Student: A tyrosine on a loop of 3-dehydroquinate dehydratase sits among side chains from all three binding loops of a nanobody. What does this site want from its binder?

The target sequence: MARVFVLNGVNLGALGTRRPEVYGTLTLGDIERRLRERFPKVGFEFRQTDYEGEMVGFVHEARESDGIVINPGAWTHYSYALHDALEAVEGVPKVEVHLSNVHAREPWRRHSVISPAVEAVVAGMGPYGYEVAVGYVLGRSEARRGDPPEVNP

The starting nanobody: QVQLQESGGGLVQAGGSLRLSCTTSGFTSSIAAVSWFRQAPGEEREFVGAIILRSGSTYYADSVKGRFTISRDNAKNTFYLQMNSLKTEDTAVYYCAALDPYAGDEYGYFYWGQGTQVTVSS

The predicted pose of the binder on its target:
Amino acid sequence: MARVFVLNGVNLGALGTRRPEVYGTLTLGDIERRLRERFPKVGFEFRQTDYEGEMVGFVHEARESDGIVINPGAWTHYSYALHDALEAVEGVPKVEVHLSNVHAREPWRRHSVISPAVEAVVAGMGPYGYEVAVGYVLGRSEARRGDPPEVNP
Amino acid sequence: QVQLQESGGGLVQAGGSLRLSCTTSGFTSSIAAVSWFRQAPGEEREFVGAIILRSGSTYYADSVKGRFTISRDNAKNTFYLQMNSLKTEDTAVYYCAALDPYAGDEYGYFYWGQGTQVTVSS
């Protein structure tokens, strides 16, 4: 059973009540339900925290997993501790997710200290971005484990 | 109310030095970082560097690393950007900003100063 950590950072626990003109009424519970329905054979570790040190701890726990899908929230802009924790986890596919298209918003939102520590960024797809990211890490994890050496004809 | 005001901008010759100040008031315990950004005419605002308030750790964009240093004086509620070995491409309006990760949306809220002009001549 593949084991995937889905991590949501600071302020994302208020999803569904803040900025409905940007995010609608979607909650993290809605995202979790979508993921479990689409990937029923995946062992999800679904975690949210507003505390940077706790998130660093979750990332360290995930080093034994098959993938990390992380929406860092505001930590995107300043958390070098989270950057360093993600970079230190080797051999695990990592994808950064943003619900909104940060590149179509204020220019300073493009600055991410997290993106250099992951292998892909998905932005602007709403909750579907989590599904895309999970599908990606599952495929990467299989490919990393999986292909037999090519044999000569 | 969280407020920031930059000062110390001016005209300086290439290779010279300048220290900017960011005087702050109204910070709550939820403010996590103070950052410096800059914006040249016709360009978008870009990250220069940041100080993380809890740890005191500082971080810099590659274009300024080794030349710029951020510091703070808690007694004066002031943050500094020391700019050394200035180049003409450092010409911009410089802004300080405070990030509250618990305000606004999932990316927090940025409180901005008014900006101070730095002009580097050859």
């Amino acid at each position: 059973m593949a084991r995937v950590f889905v991590l949501n950072g600071v302020n994302l626990g208020a999803l569904g009540t803040r900025r409905p003109e940007v995010y609608g009424t979607l909650t993290l519970g809605d995202i979790e339900r979508r993921l479990r329905e689409r990937f029923p054979k995946v062992g999800f570790e679904f975690r949210q925290t507003d505390y940077e040190g706790e998130m660093v701890g979750f990332v360290h726990e995930a080093r034994e997993s098959d993938g990390i899908v992380i929406n860092p929230g505001a930590w995107t802009h300043y958390s070098y501790a989270l950057h360093d924790a993600l970079e230190a986890v080797e051999g695990v596919p990592k994808v950064e997710v943003h619900l909104s298209n940060v590149h179509a918003r204020e220019p300073w939102r493009r600055h991410s200290v997290i993106s250099p520590a992951v292998e892909a960024v998905v932005a602007g797809m709403g909750p579907y971005g989590y599904e895309v990211a999970v599908g990606y890490v599952l495929g990467r994890s299989e490919a990393r484990r999986g292909d037999p050496p090519e044999v000569n004809p | 109310q969280v407020q920031l005001q930059e000062s110390g901008g001016g005209l300086v010759q290439a290779g010279g030095s300048l220290r900017l100040s960011c005087t702050t008031s109204g910070f709550t315990s939820s403010i996590a970082a103070v950052s410096w950004f800059r914006q040249a005419p016709g360009e978008e605002r870009e990250f220069v560097g940041a100080i993380i308030l809890r740890s005191g750790s500082t971080y810099y964009a590659d274009s300024v690393k080794g030349r710029f240093t951020i510091s703070r004086d808690n007694a004066k509620n002031t943050f500094y950007l020391q700019m050394n070995s200035l180049k003409t491409e450092d010409t911009a309006v410089y802004y300080c900003a405070a990030l509250d990760p618990y305000a606004g949306d999932e990316y927090g809220y940025f409180y901005w100063g008014q900006g101070t002009q730095v002009t580097v001549s050859s």

Tutor: That is the target's Y78. Nearby, the nanobody's CDR3 loop reaches the target's H77 and H98, while framework residues meet its W108. Numbering is sequential along each chain, not an antibody scheme. All structures and binding changes here are computed predictions, not laboratory measurements. Each candidate builds on the incumbent, the best design so far, and its mutations carry forward only if it wins.

Student: What is expected from A to L at position 32, in CDR1, where alanine touches the target's Y78?

Tutor: Binding is likely impaired. No reliable pose emerges, so crowding by the larger leucine is only an inference.

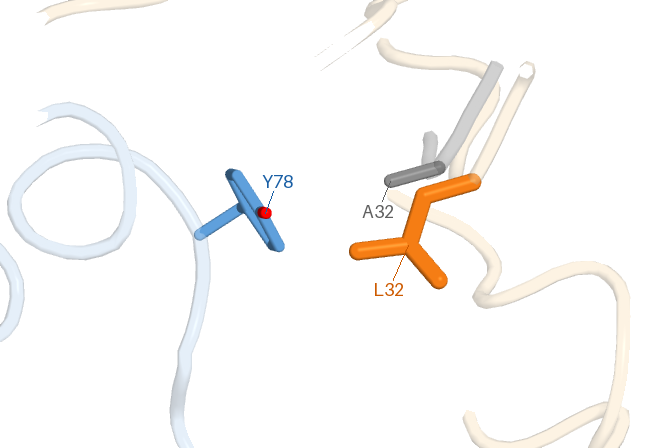
A to L at position 32 beside Y78, with the old side chain gray, the new orange and the target blue. Here and below, any dashes link polar atoms that lie close in one sampled model; the discussion ignores those that don't recur across predictions.

Student: In CDR3, G104's backbone hydrogen-bonds to the target's R18, while Y107 touches its G73 and V102 and hydrogen-bonds to its H98. Do G to Q at position 104 and Y to H at position 107 tighten or loosen binding?

Tutor: They are predicted to loosen it. The placement is uncertain, and neither mutation can be blamed alone.

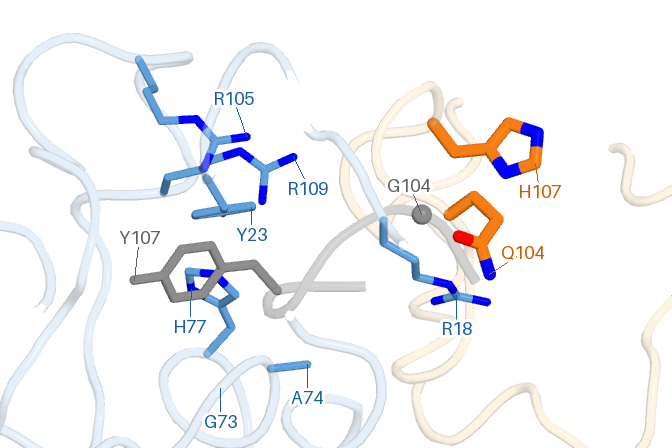
G to Q at position 104 and Y to H at position 107, overlaid on the earlier pose near target R18 and H77.

Student: Evaluate L to V at position 99 with G to L at position 104. The original residues meet the target's Y78 and R18, respectively.

Tutor: Predicted affinity decreases. One side chain shrinks and another grows, but there are no dependable contacts to explain the loss.

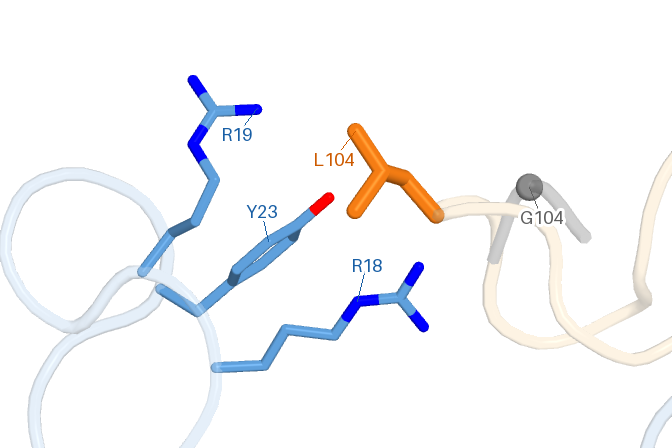
G to L at position 104, with target R18, R19 and Y23.

Student: Would G to R at position 104 alone, at that backbone bond to the target's R18, compromise the hold?

Tutor: Yes, a weaker hold is expected, and the pose is unresolved. Perhaps the loop needs glycine's small size or backbone freedom.

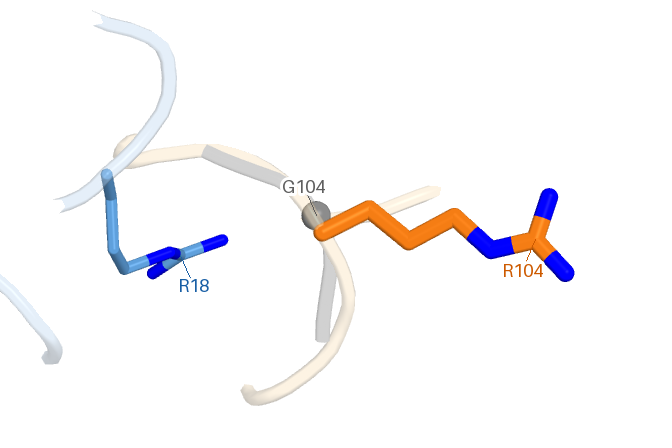
G to R at position 104, with target R18.

Student: What is expected from L to M at position 99 with G to Q at position 108? L99 rests against the target's Y78; G108 grazes its A74 and R109.

Tutor: Binding is likely impaired relative to the incumbent. Without a trustworthy pose, the cause stays open.

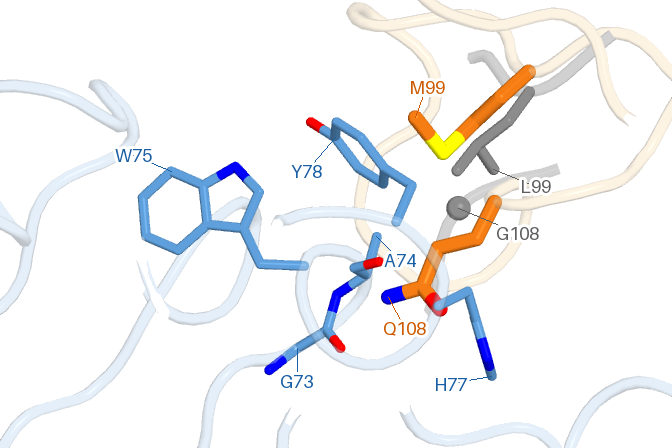
L to M at position 99 and G to Q at position 108, overlaid on the earlier pose near target A74 and Y78.

Student: E106 shares a backbone-to-backbone hydrogen bond with the target's A74. Does E to D at position 106 tighten or loosen binding?

Tutor: It loosens in the prediction, with no settled pose. Aspartate keeps the charge but is one carbon shorter, so reach may matter.

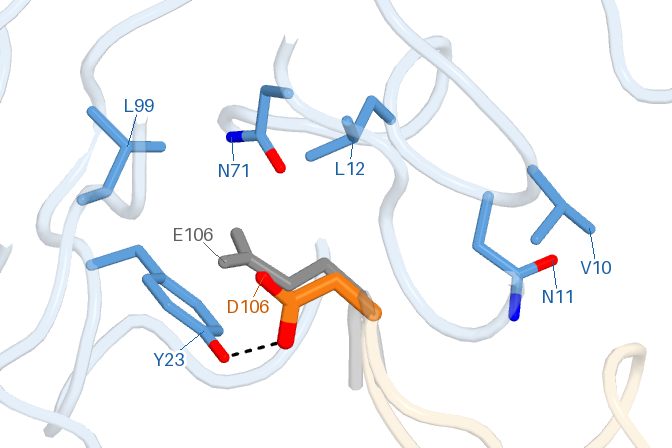
E to D at position 106, with target L12, Y23 and N71.

Student: Evaluate Y to M at position 107, replacing the ring that meets the target's G73, H98 and V102.

Tutor: Predicted affinity increases, making this the incumbent. M107 loses the hydrogen bond to target H98 but touches T76, H77, H98, V102 and W108, and its backbone bonds to H77. The binder's L99 also reaches H77. A flexible, nonpolar chain may fit this pocket better than a rigid ring.

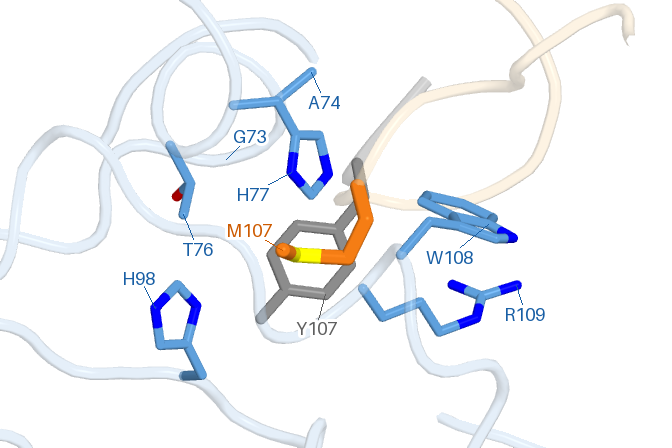
Y to M at position 107, with target T76, H77, H98 and W108.

Student: Would Y to F at position 102 compromise the hold? This CDR3 tyrosine touches the target's V10, bonds to D50's backbone, and bonds through its own backbone to N11.

Tutor: Unlikely; the modelled hold tightens, and F102 stays. It lies against target V10, N11 and D50, its backbone bonding to R18. The binder's E106 gains a hydrogen bond to target S100, while P101 loses one to target N11. Apparently the ring suffices without its hydroxyl.

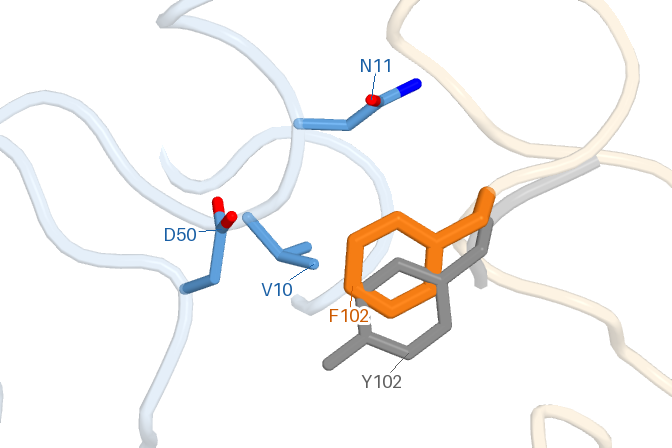
Y to F at position 102, with target V10, N11 and D50.

Student: What is expected from I to V at position 52 with M to N at position 107? I52, in CDR2, touches the target's Y78, and M107 occupies its H98 pocket.

Tutor: Binding is likely impaired. V52 keeps its contact, and N107 hydrogen-bonds to target H77 and R109 but leaves T76, H98 and V102. The binder's P101 and E106 gain contacts, while L99 loses target H77. New polar bonds may not repay lost nonpolar contact, though neither mutation is isolated.

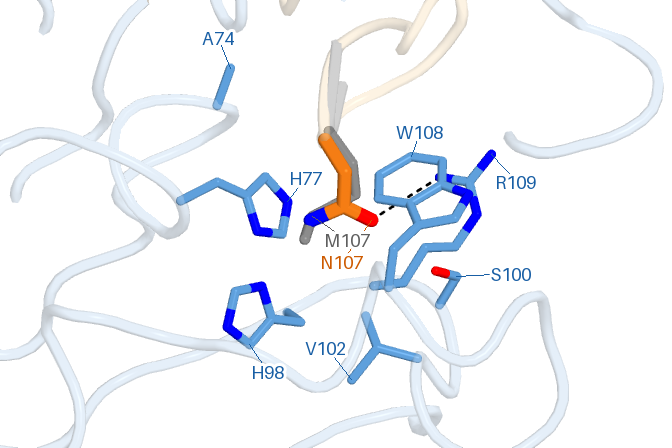
M to N at position 107, with target H77, W108 and R109.

Student: Y59 in CDR2 touches the target's Y80, and F110 in CDR3 its W108. Do Y to R at position 59 and F to W at position 110 tighten or loosen binding?

Tutor: They are predicted to tighten it, and both carry forward. R59 keeps target Y80, and W110 spans target H77 and W108. The binder's R45 gains contact with W108 as M107 loses it. The broader ring may help, but the credit belongs to the pair.

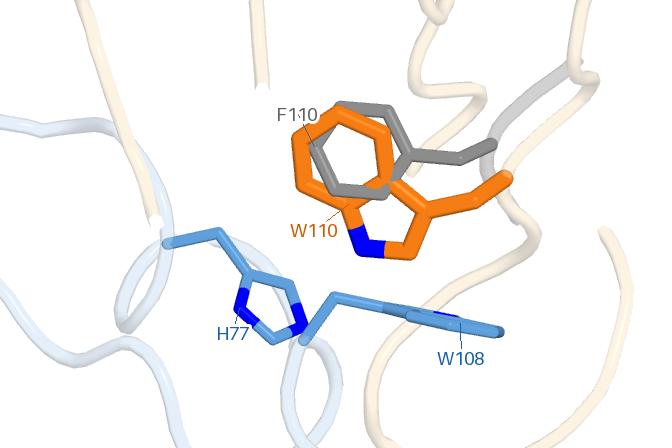
F to W at position 110, with target H77 and W108.

Student: Evaluate E to K at position 106 with G to W at position 108. E106 bonds to the target's A74 backbone; G108 brushes its A74 and R109.

Tutor: Predicted affinity falls sharply, leaving no credible pose. Charge reversal near the target's arginines or added bulk could be responsible.

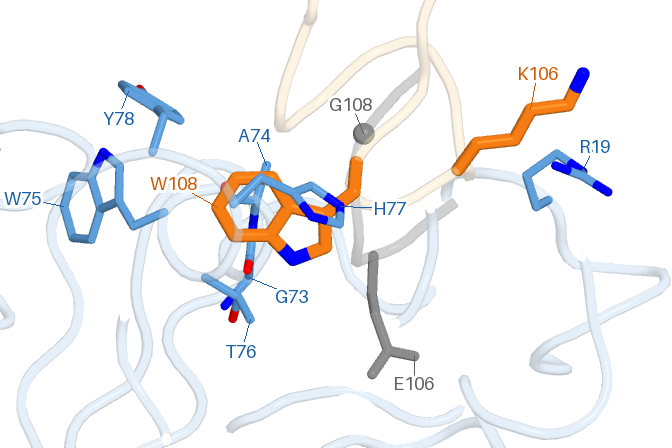
E to K at position 106 and G to W at position 108, overlaid on the earlier pose near target A74 and H77.

Student: Would E to H at position 106 with M to W at position 107 compromise the hold? The present backbones bond to the target's A74 and H77, respectively.

Tutor: Yes, severely, according to the prediction. The placement is unreliable; tryptophan may overfill the pocket, or glutamate may be missed.

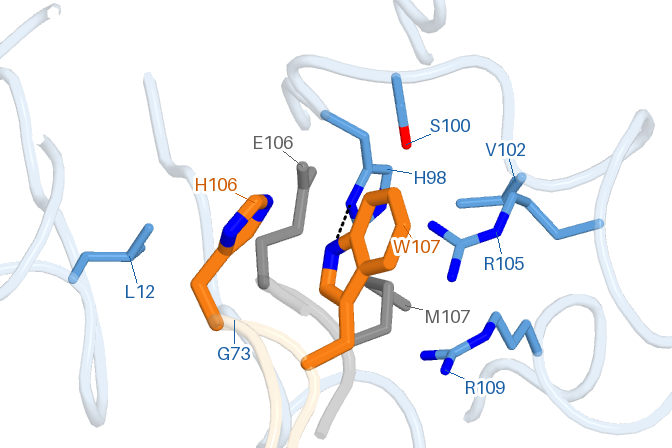
E to H at position 106 and M to W at position 107, with target H98, S100 and V102.

Student: What is expected from L to V at position 99 alone, where leucine touches the target's H77 and Y78?

Tutor: Binding is likely impaired. Valine keeps Y78 but loses H77, suggesting it is too short to bridge them.

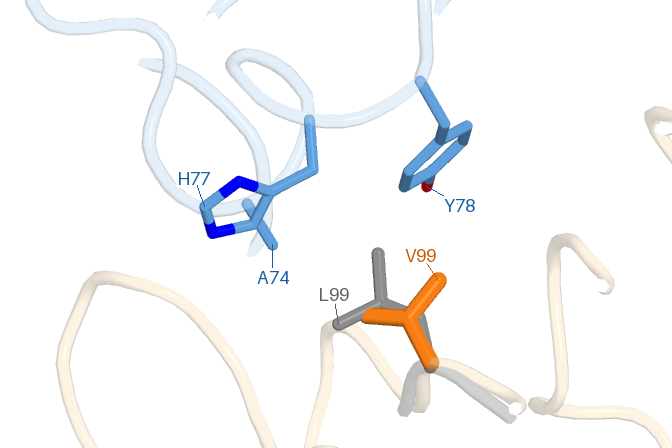
L to V at position 99, with target A74, H77 and Y78.

Student: R59 meets the target's Y80, and G104 now just skims its R18. Do R to W at position 59 and G to W at position 104 tighten or loosen binding?

Tutor: Modelled binding loosens greatly, with no dependable pose. That fits a preference for G104, although W59 may contribute.

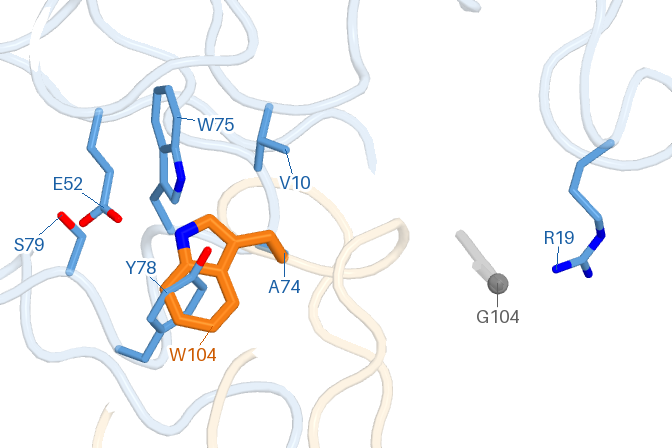
G to W at position 104, overlaid on the earlier pose near target V10, W75 and Y78.

Student: Evaluate E to D at position 106 with M to G at position 107, the residues at the target's A74 backbone and H98 pocket.

Tutor: Predicted affinity decreases. D106 keeps the backbone bond and adds bonds to target Y23, but G107 only grazes target A74, H77 and R109. Emptying the pocket plausibly adds to the cost of shortening glutamate.

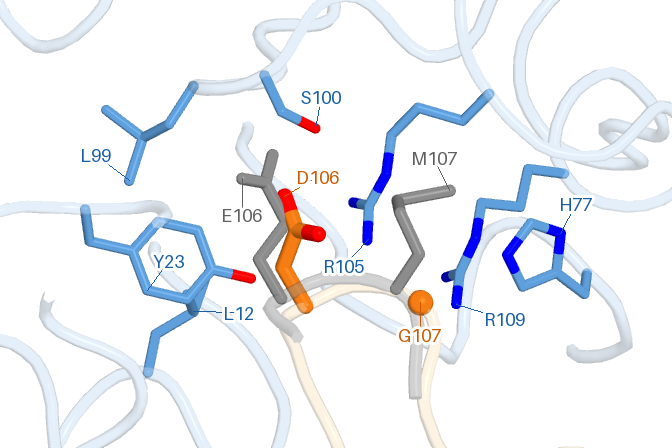
E to D at position 106 and M to G at position 107, with target Y23, H77 and R109.

Student: Would R to L at position 59 with L to R at position 99 compromise the hold? R59 touches the target's Y80, and L99 its H77 and Y78.

Tutor: Yes, a large loss is expected. No clear pose emerges; burying a charge at position 99 is one possible cause.

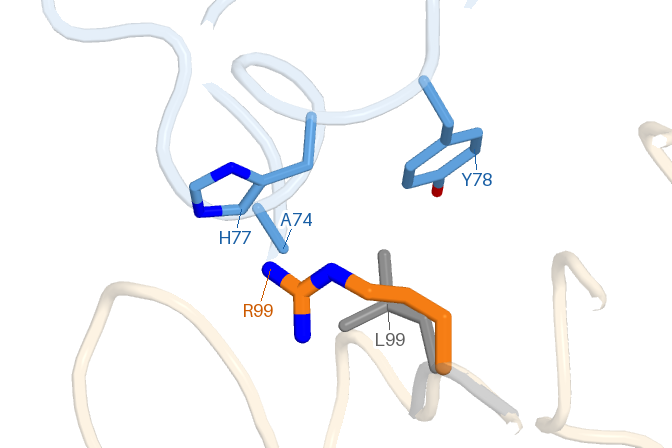
L to R at position 99, with target A74, H77 and Y78.

Student: What is expected from A to V at position 33, in CDR1, with I to L at position 52? Both originals touch the target's Y78, and I52 also its Y80.

Tutor: Binding is likely improved, giving a new incumbent. V33 meets target Y78, while L52 touches only Y80. With no new partners to explain the gain, a closer joint fit is just an inference.

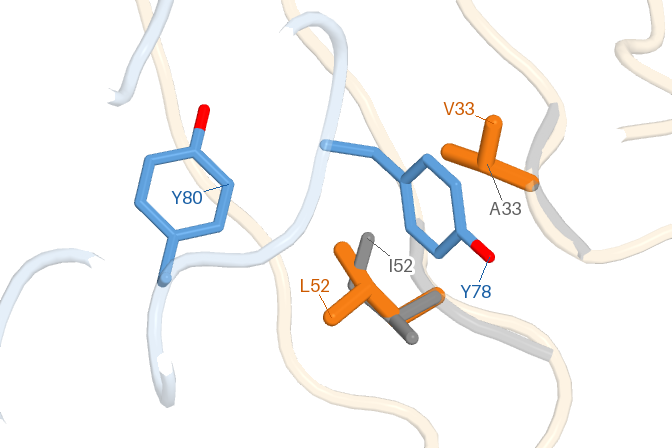
A to V at position 33 and I to L at position 52, with target Y78 and Y80.

Student: R59 touches the target's Y80, and M107 its T76, H77, H98 and V102. Do R to Y at position 59 and M to G at position 107 tighten or loosen binding?

Tutor: They are predicted to loosen it. Y59 keeps target Y80, but G107 makes only glancing contact. The binder's F102 loses contact with target N11, and E106 trades target S100 for Y23, N71 and H98. The vacated pocket is again a suspect, though not isolated.

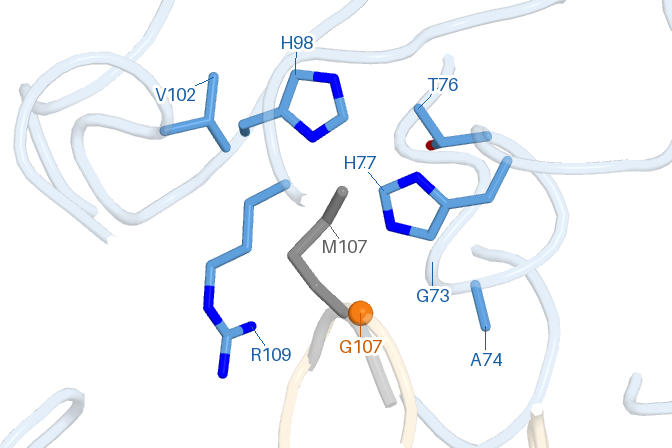
M to G at position 107, with target T76, H77, H98 and V102.

Student: Which design comes out best?

Tutor: The incumbent carrying V33, L52, R59, F102, M107 and W110, which is predicted to bind far better than the start.

Its sequence: QVQLQESGGGLVQAGGSLRLSCTTSGFTSSIAVVSWFRQAPGEEREFVGAILLRSGSTRYADSVKGRFTISRDNAKNTFYLQMNSLKTEDTAVYYCAALDPFAGDEMGYWYWGQGTQVTVSS

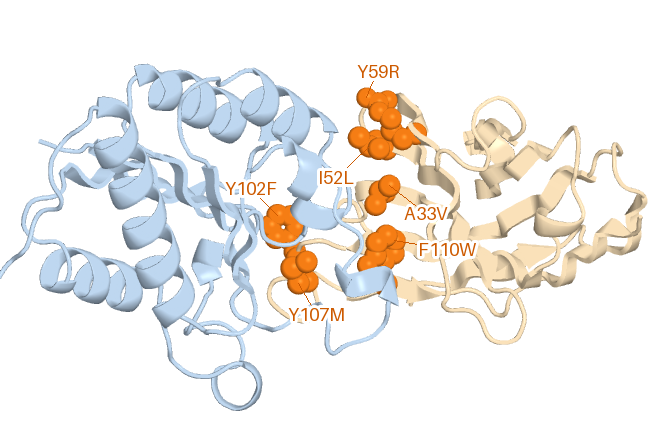
The final complex, with the target pale blue, the binder pale orange and the mutated side chains as orange spheres.

Student: So what does this target want?

Tutor: The predictions favor aliphatic side chains around the target's tyrosines: V33 and L99 against Y78, and L52, alongside R59, against Y80. They favor flexible M107 in the target's H98 pocket, aromatic F102 beside its V10, and W110 across its H77 and W108, with framework F37, R45 and W112 also surrounding that tryptophan. V33 with L52, and R59 with W110, are supported only as pairs.

Acidic binder residues supply polar anchors: E44 forms a salt bridge with target R110, D105 with target R105 and R109, and E106 hydrogen-bonds to target S100.

The predictions disfavor leucine at position 32 and shortening L99 or E106. Every candidate replacing G104, G108 or M107 also fares worse, though mostly with a second mutation present, so the safer choice is to keep both glycines and the methionine.